Student: How does a nanobody grip a site that combines a strand's polar backbone with a partly greasy, partly acidic helix? The target is a Xanthomonas dehydratase.

Target sequence: MVPGVVVLDHVLQAVEAVHGPRAAARLPQVKFVQPLLPGQTASVTLEGDGPRWRFRVQRDGALLVSGELVAEAAA

Starting nanobody: EVQLVESGGGLVQPGRSLTLSCAASGFILSINLMGWYRQAPGKQRELVAAILAGLNIYADSVKGRFTISRDNAKNSIYLQMNSLRPEDTALYYCAAQKGRRRTPLYWGQGTQVTVSS

Predicted starting complex, target first:
Amino acid sequence: MVPGVVVLDHVLQAVEAVHGPRAAARLPQVKFVQPLLPGQTASVTLEGDGPRWRFRVQRDGALLVSGELVAEAAA
Amino acid sequence: EVQLVESGGGLVQPGRSLTLSCAASGFILSINLMGWYRQAPGKQRELVAAILAGLNIYADSVKGRFTISRDNAKNSIYLQMNSLRPEDTALYYCAAQKGRRRTPLYWGQGTQVTVSS
């Protein structure tokens, strides 16, 4: 099982590529529906332009993880 | 250094398709993230799609219409854009990042995509 924090760290890396460095990330809402196994590929959908994003992690049409990410710009 | 060369932009009618390509060259061994970003006039640059560590990441506005892919043998990524809409009109940039978070990004020059009747 790929830990959810690893998935979210990668999502944050993609966000920082566009929006610049973030001070801290918070997860006000996260729902883990099904695991992502090692070696599997998943699609992540992001909605928002900061500091709050909604995300969904899906594989073959099935929802794996959903939630909100809040990450303020770094000082 | 890393050089990124984009191609495939153009003028197309709504509902049509385009494929964007981006080839990476130079010191590419540690590239961990490659992706497509776009900037419309008067708007901030936004993520369109990226590949990172087995994740294909998409903006919600393009999910189901755009598909990102990677060809490791050619050190290239592609963006298949289907069902294009006028709001997809933008300058599309290829980007790459070495290593982990907060390392410098490499950007291409951009390729224009215009969706108009």
């Amino acid at each position: 099982m790929v830990p959810g924090v690893v998935v979210l760290d990668h999502v944050l890396q993609a966000v920082e590529a566009v929006h610049g460095p973030r001070a801290a990330a918070r997860l006000p809402q996260v729902k883990f529906v099904q695991p992502l196994l090692p070696g599997q590929t998943a699609s992540v959908t992001l909605e928002g332009d900061g500091p709050r994003w909604r995300f969904r992690v899906q594989r073959d049409g099935a929802l794996l993880v959903s939630g909100e990410l809040v990450a303020e710009a770094a000082a | 250094e890393v050089q990124l060369v984009e191609s495939g932009g153009g003028l197309v009618q709504p509902g049509r398709s385009l494929t964007l390509s981006c080839a990476a060259s130079g010191f590419i061994l540690s590239i961990n993230l490659m992706g497509w970003y776009r900037q419309a006039p008067g708007k901030q640059r936004e993520l369109v799609a990226a590949i990172l560590a087995g994740l294909n990441i998409y903006a919600d506005s393009v999910k189901g219409r755009f598909t990102i892919s990677r060809d490791n043998a050619k050190n290239s990524i592609y963006l298949q854009m289907n069902s294009l809409r006028p709001e997809d009109t933008a300058l599309y940039y290829c980007a790459a990042q070495k290593g982990r978070r907060r390392t410098p990004l490499y950007w291409g020059q951009g390729t224009q995509v215009t969706v108009s009747s």

Tutor: The binder's CDR2 pairs backbone to backbone with target Ala42, Val44 and Leu46. Hydrophobic side chains cover the helix, and CDR3 arginines meet target Asp9 and Glu16. Numbering is sequential along each chain, not by an antibody scheme. All structures and outcomes here are computed, not measured.

Student: Does p.Ile57Tyr in the binder cost us any binding?

Tutor: Yes, predicted binding falls sharply. Ile57 rests against target Val44 and Leu46, whereas the variant has no reliable pose. A large, polar-tipped ring may not fit this aliphatic patch.

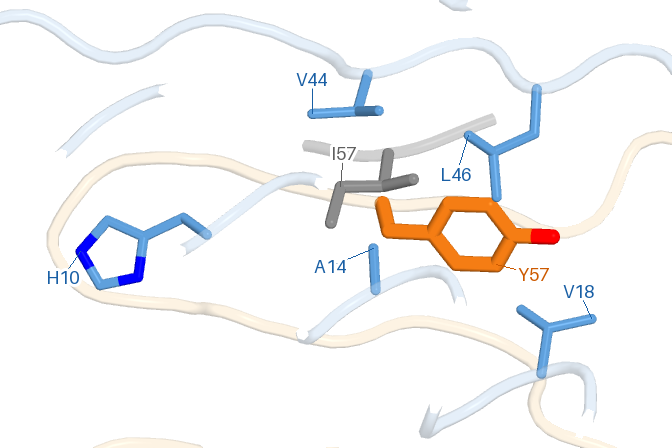
The p.Ile57Tyr replacement, old side chain gray and new orange, with target residues including Val44 and Leu46 in blue. Each close-up shows one of several predicted models, with close polar atoms joined by dashes; the description keeps to bonds found in a majority of the models.

Student: Is p.Tyr58Leu/p.Arg102Tyr a favourable change?

Tutor: No, it is predicted to be very unfavourable. Tyr58 lies against target Ser43, while Arg102 forms a salt bridge with target Glu16 and hydrogen-bonds to the target's Arg22 backbone. No dependable pose remains, and neither replacement can be blamed alone.

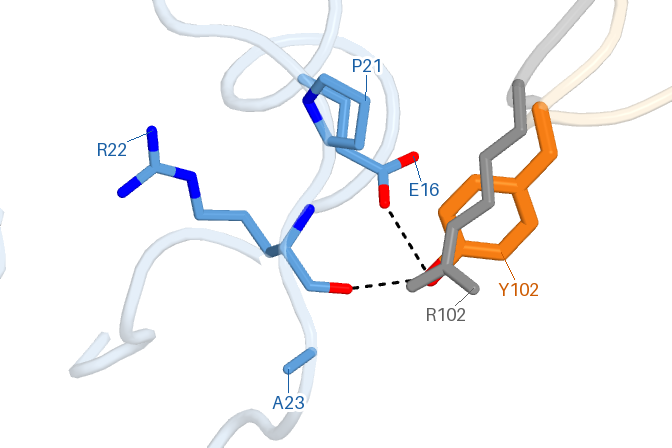
The p.Arg102Tyr replacement with target Glu16, Pro21 and Arg22.

Student: How would binding shift with p.Thr103Gly/p.Pro104Thr?

Tutor: It is expected to strengthen greatly, making this the running best. Neither CDR3 position steadily touches the target, before or after. Binder Trp107 gains contact with target Ala17, while binder Ile57 loses target Leu46. A more flexible loop may settle better, but the credit belongs to the pair.

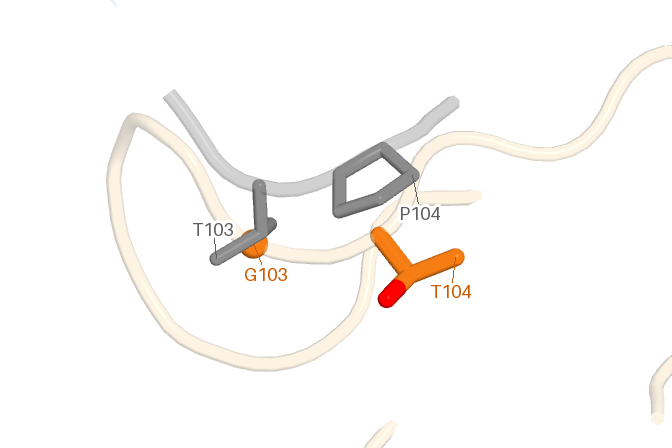
The binder's p.Thr103Gly/p.Pro104Thr replacements.

Student: Is the p.Gly54Ala variant a better binder than the running best?

Tutor: Yes, it is predicted to be better, and it carries forward. This CDR2 residue keeps its backbone hydrogen bond to target Ala42 and now touches target Thr41. The added methyl probably supplies packing without disturbing the strand pairing.

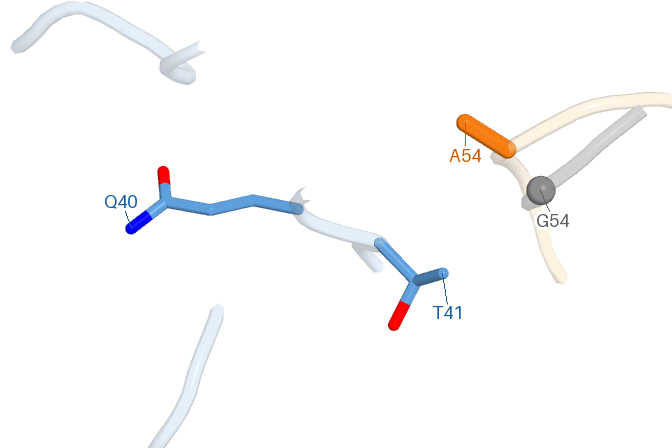
The p.Gly54Ala replacement with target Gln40 and Thr41.

Student: Does p.Leu55Tyr cost us anything?

Tutor: Yes, modelled binding weakens. Tyrosine keeps leucine's contacts with target His10, Ala42 and Val44 and also reaches Leu36. However, binder Tyr58 and Arg102 lose their packing against target Ser43 and Pro21, respectively, suggesting that the ring displaces the binder.

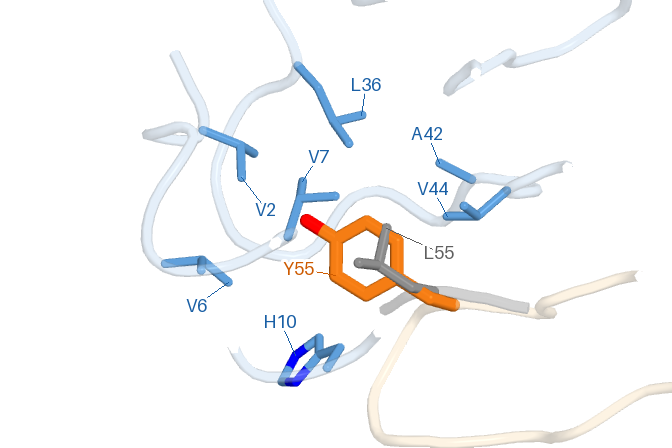
The p.Leu55Tyr replacement with target His10, Leu36, Ala42 and Val44.

Student: Would p.Ala54Gly/p.Gly99Arg be favourable?

Tutor: No, it is computed to be strongly unfavourable, with no trustworthy pose. It removes the methyl touching target Thr41 and adds bulk where binder Gly99's backbone hydrogen-bonds to target Gln13. This variant cannot separate those effects.

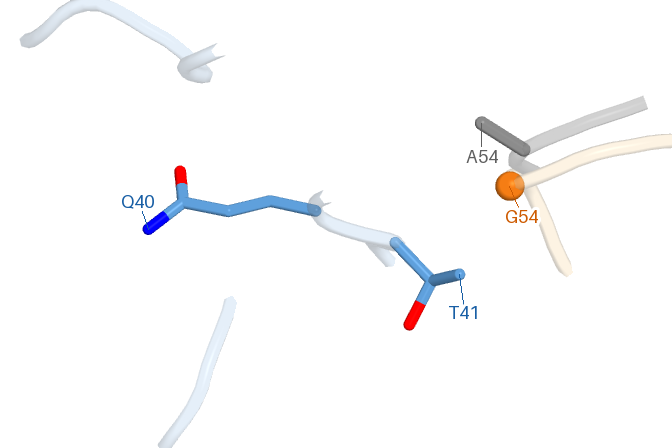
The p.Ala54Gly replacement, laid onto the earlier design's pose, with target Gln40 and Thr41.

Student: What happens to binding with p.Asn56Asp/p.Tyr58Leu?

Tutor: It is predicted to weaken greatly. Both original residues pair with the target strand through their backbones, and the variant cannot be placed reliably. The new negative charge, the missing ring or both could be responsible.

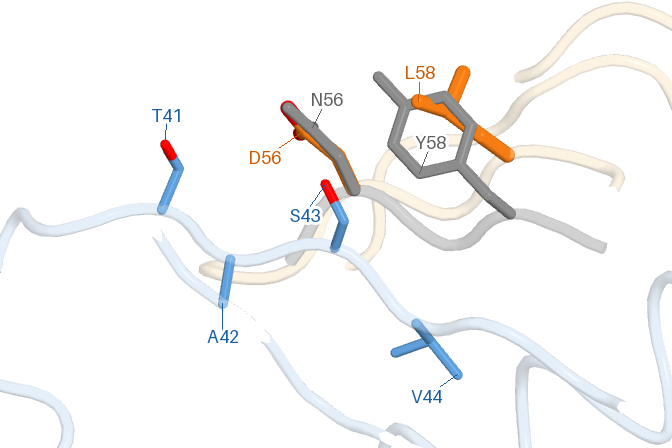
The p.Asn56Asp/p.Tyr58Leu replacements with target Thr41 through Val44.

Student: Does p.Tyr58Gly make a better binder than the running best?

Tutor: No, a far poorer one in the prediction, without a convincing pose. Tyr58's backbone bonds to target Val44 and Leu46. Glycine could make those bonds too, so the side chain probably helps hold the strand in shape.

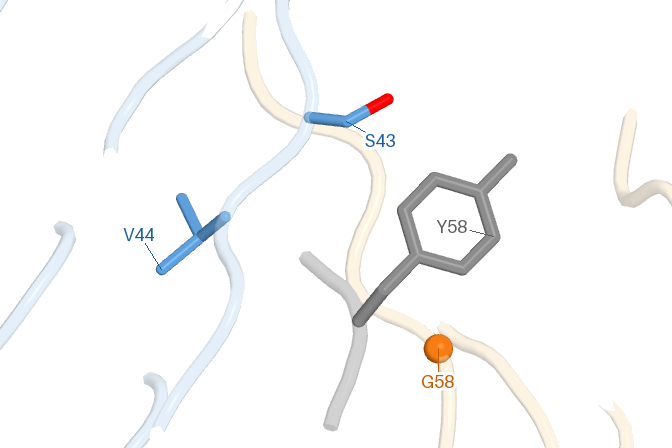
The p.Tyr58Gly replacement with target Ser43 and Val44.

Student: Is there a cost to p.Ile28Val?

Tutor: No, predicted binding holds about level. Neither side chain at this CDR1 position makes lasting target contact, so trimming a carbon appears to matter little. The running best keeps Ile28.

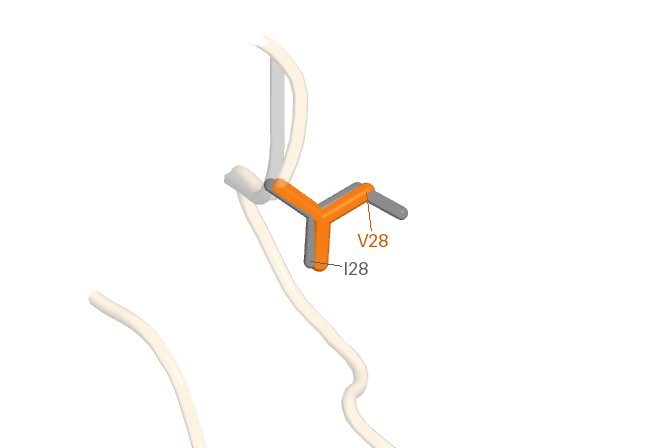
The binder's p.Ile28Val replacement.

Student: Is p.Arg102Lys favourable for binding?

Tutor: No, it is modelled as unfavourable. Arg102 now touches target Pro21 and hydrogen-bonds to the target's Arg22 backbone. Lysine keeps neither contact, and some helix packing disappears elsewhere. Positive charge alone apparently cannot replace arginine's longer reach and flat guanidinium group.

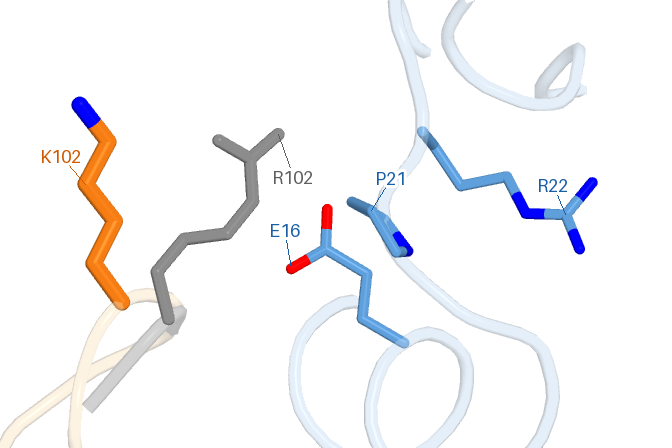
The p.Arg102Lys replacement with target Glu16, Pro21 and Arg22.

Student: How would binding shift if the binder took on p.Leu55Val?

Tutor: It is expected to weaken sharply. Valine retains target His10 and Val44 but trades Ala42 for Val7. Despite gains elsewhere, binder Arg45, Leu47 and Tyr58 lose packing contacts. The shorter side chain may seat the whole binder differently.

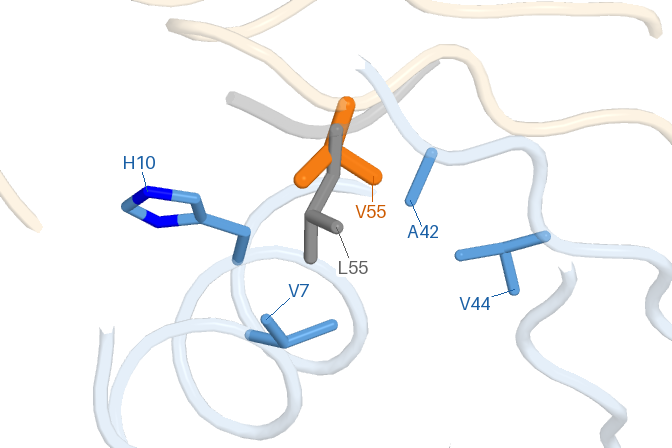
The p.Leu55Val replacement with target Val7, His10, Ala42 and Val44.

Student: Is the p.Tyr58His variant better than the running best?

Tutor: No, it is a poorer binder by prediction. Histidine keeps the backbone bonds to target Val44 and Leu46 but no longer touches Ser43. Its smaller ring may support the strand better than glycine does, though less well than tyrosine.

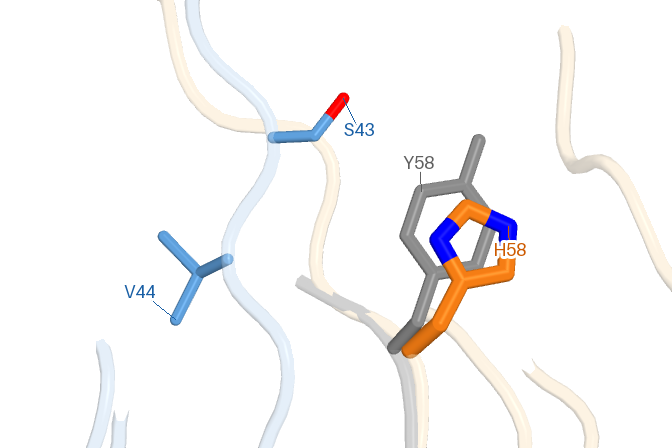
The p.Tyr58His replacement with target Ser43 and Val44.

Student: Do we lose any binding with p.Arg101Asn?

Tutor: Yes, the predicted loss is large. In CDR3, Arg101 lies along target Leu12 and Gln13, pairs with Glu16's charge and bonds to Arg22's backbone. Asparagine makes no stable contact, probably because it is short and neutral, and other helix contacts rearrange.

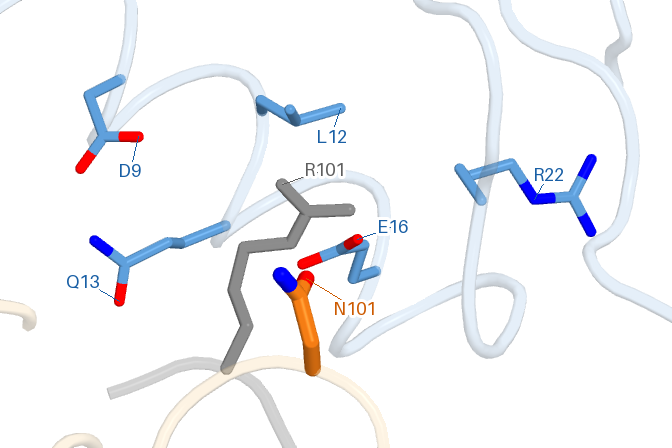
The p.Arg101Asn replacement with target Leu12, Gln13, Glu16 and Arg22.

Student: Is p.Leu33Phe a favourable replacement?

Tutor: No, it is predicted to be highly unfavourable. This CDR1 side chain moves from target Gln13 and Ala14 to Ala14 and Ala17. Binder Arg101 gains a salt bridge to target Asp9, but binder Gly99 loses its hydrogen bond and other helix packing goes. The ring may be too bulky here.

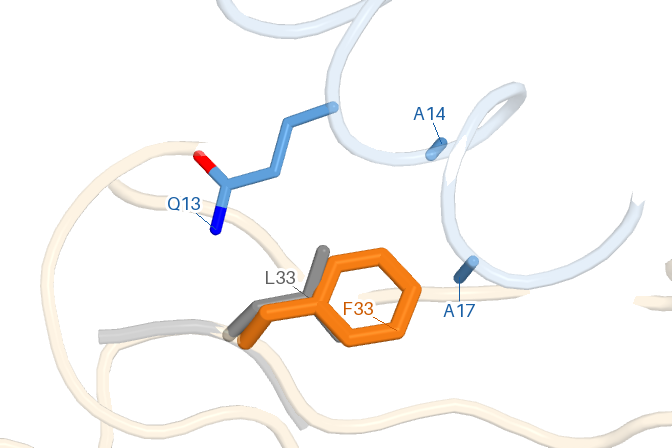
The p.Leu33Phe replacement with target Gln13, Ala14 and Ala17.

Student: How would binding respond to p.Leu105Val?

Tutor: It is computed to weaken greatly. Either CDR3 side chain touches target Ala17, but with valine, binder Leu47 and Ile57 lose target Ala14 and Val11, respectively. Leucine's length may let those other residues seat against the helix.

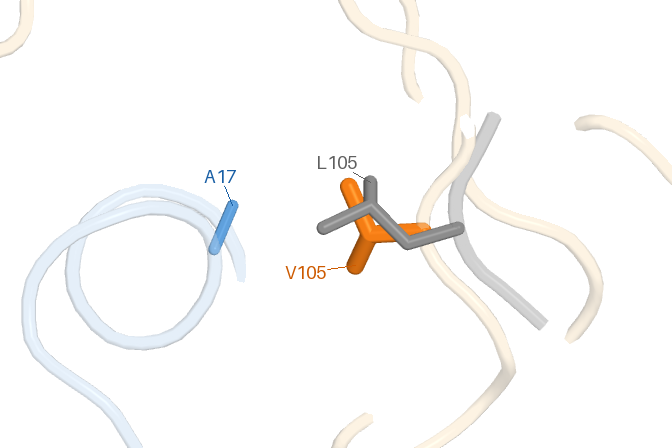
The p.Leu105Val replacement with target Ala17.

Student: Does the p.Leu52Ile variant bind better than the running best?

Tutor: No, they are predicted to be on par, so Leu52 stays. Both isomers touch target His10 and Gln13, suggesting that branching matters little at this CDR2 position.

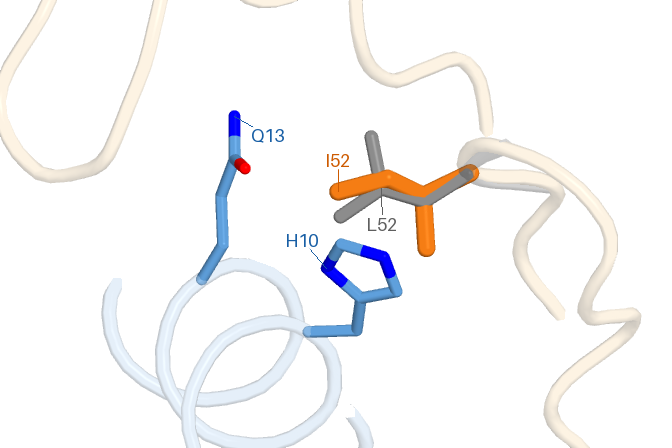
The p.Leu52Ile replacement with target His10 and Gln13.

Student: Does p.Gly99Arg alone cost us anything?

Tutor: Yes, modelled binding drops steeply. The backbone hydrogen bond to target Gln13 disappears, arginine finds no lasting partner, and packing on target Val11, Ala14 and Val18 is lost elsewhere. Glycine may permit a loop shape that arginine disfavours.

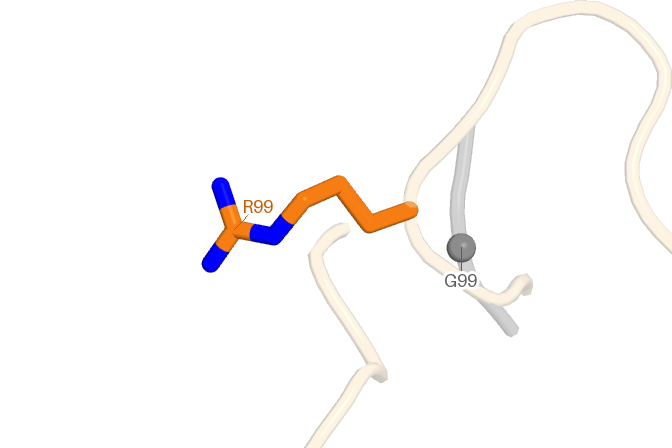
The binder's p.Gly99Arg replacement.

Student: Would p.Leu52Val be a favourable change?

Tutor: Yes, it is predicted to be favourable and becomes the running best. Valine keeps target His10 but releases Gln13, which gains a hydrogen bond from binder Asn32. The smaller side chain may make room for that bond. Other contacts come and go, including the loss of binder Tyr58's packing on target Ser43, so the cause is uncertain.

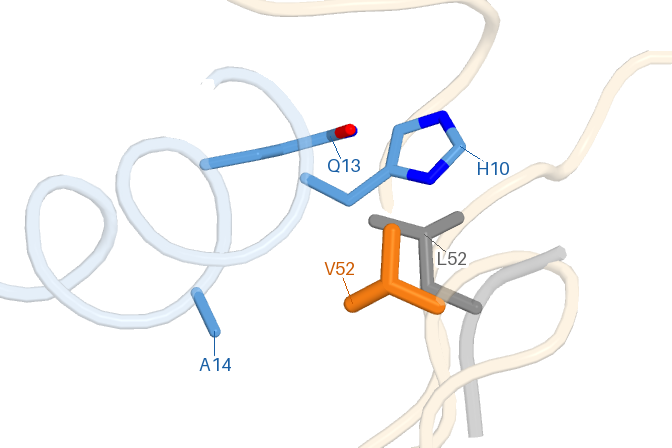
The p.Leu52Val replacement with target His10, Gln13 and Ala14.

Student: How would binding shift with p.Val52Ile/p.Leu55Phe?

Tutor: It is expected to weaken greatly. The old contacts persist, while Ile52 adds target Gln13 and Phe55 adds target Leu36 and Ala42. Those gains do not explain the drop. Crowding around target His10 is plausible, though neither replacement is isolated.

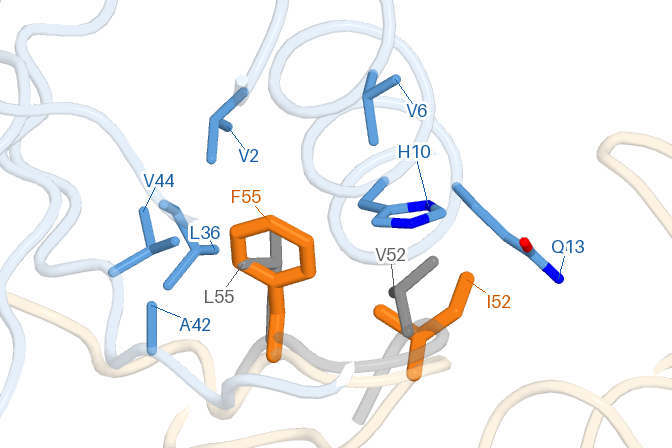
The p.Val52Ile/p.Leu55Phe replacements with target His10, Gln13, Leu36 and Ala42.

Student: Which design is best overall?

Tutor: The one carrying p.Leu52Val/p.Gly54Ala/p.Thr103Gly/p.Pro104Thr. It has a confidently modelled interface and is predicted to bind far better than the start.

Final sequence: EVQLVESGGGLVQPGRSLTLSCAASGFILSINLMGWYRQAPGKQRELVAAIVAALNIYADSVKGRFTISRDNAKNSIYLQMNSLRPEDTALYYCAAQKGRRRGTLYWGQGTQVTVSS

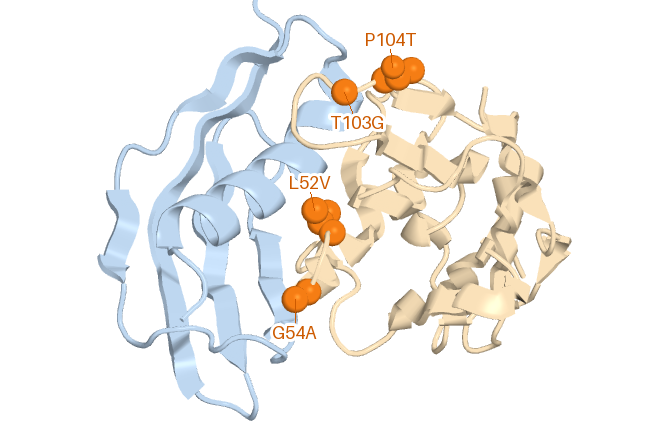
The final complex, target pale blue and binder pale orange, with side chains that differ from the start as orange spheres.

Student: What does this target want from a binder?

Tutor: Along the target strand, the predictions favour backbone pairing through binder Ala54, Asn56, Tyr58 and Asp60. They prefer a methyl at 54 against target Thr41, medium aliphatic side chains at Leu55 and Ile57, and tyrosine's ring at 58.

Over the helix, they favour a compact Val52 against target His10, with binder Leu33, Tyr37 and Leu105 covering target Ala14 and Ala17. Binder Arg101 supplies a long, positive partner for target Asp9 and Glu16, while binder Asn32, Gln97 and Gly99 hydrogen-bond to target Gln13. CDR3 fares better with Gly103 and Thr104 together, and with arginine over lysine at 102, although none of these steadily touches the target in the final model.

The predictions argue against phenylalanine at binder position 33, tyrosine at 55 or 57, shortening Leu55, Arg101 or Leu105, stripping Tyr58's side chain, and putting arginine in place of Gly99.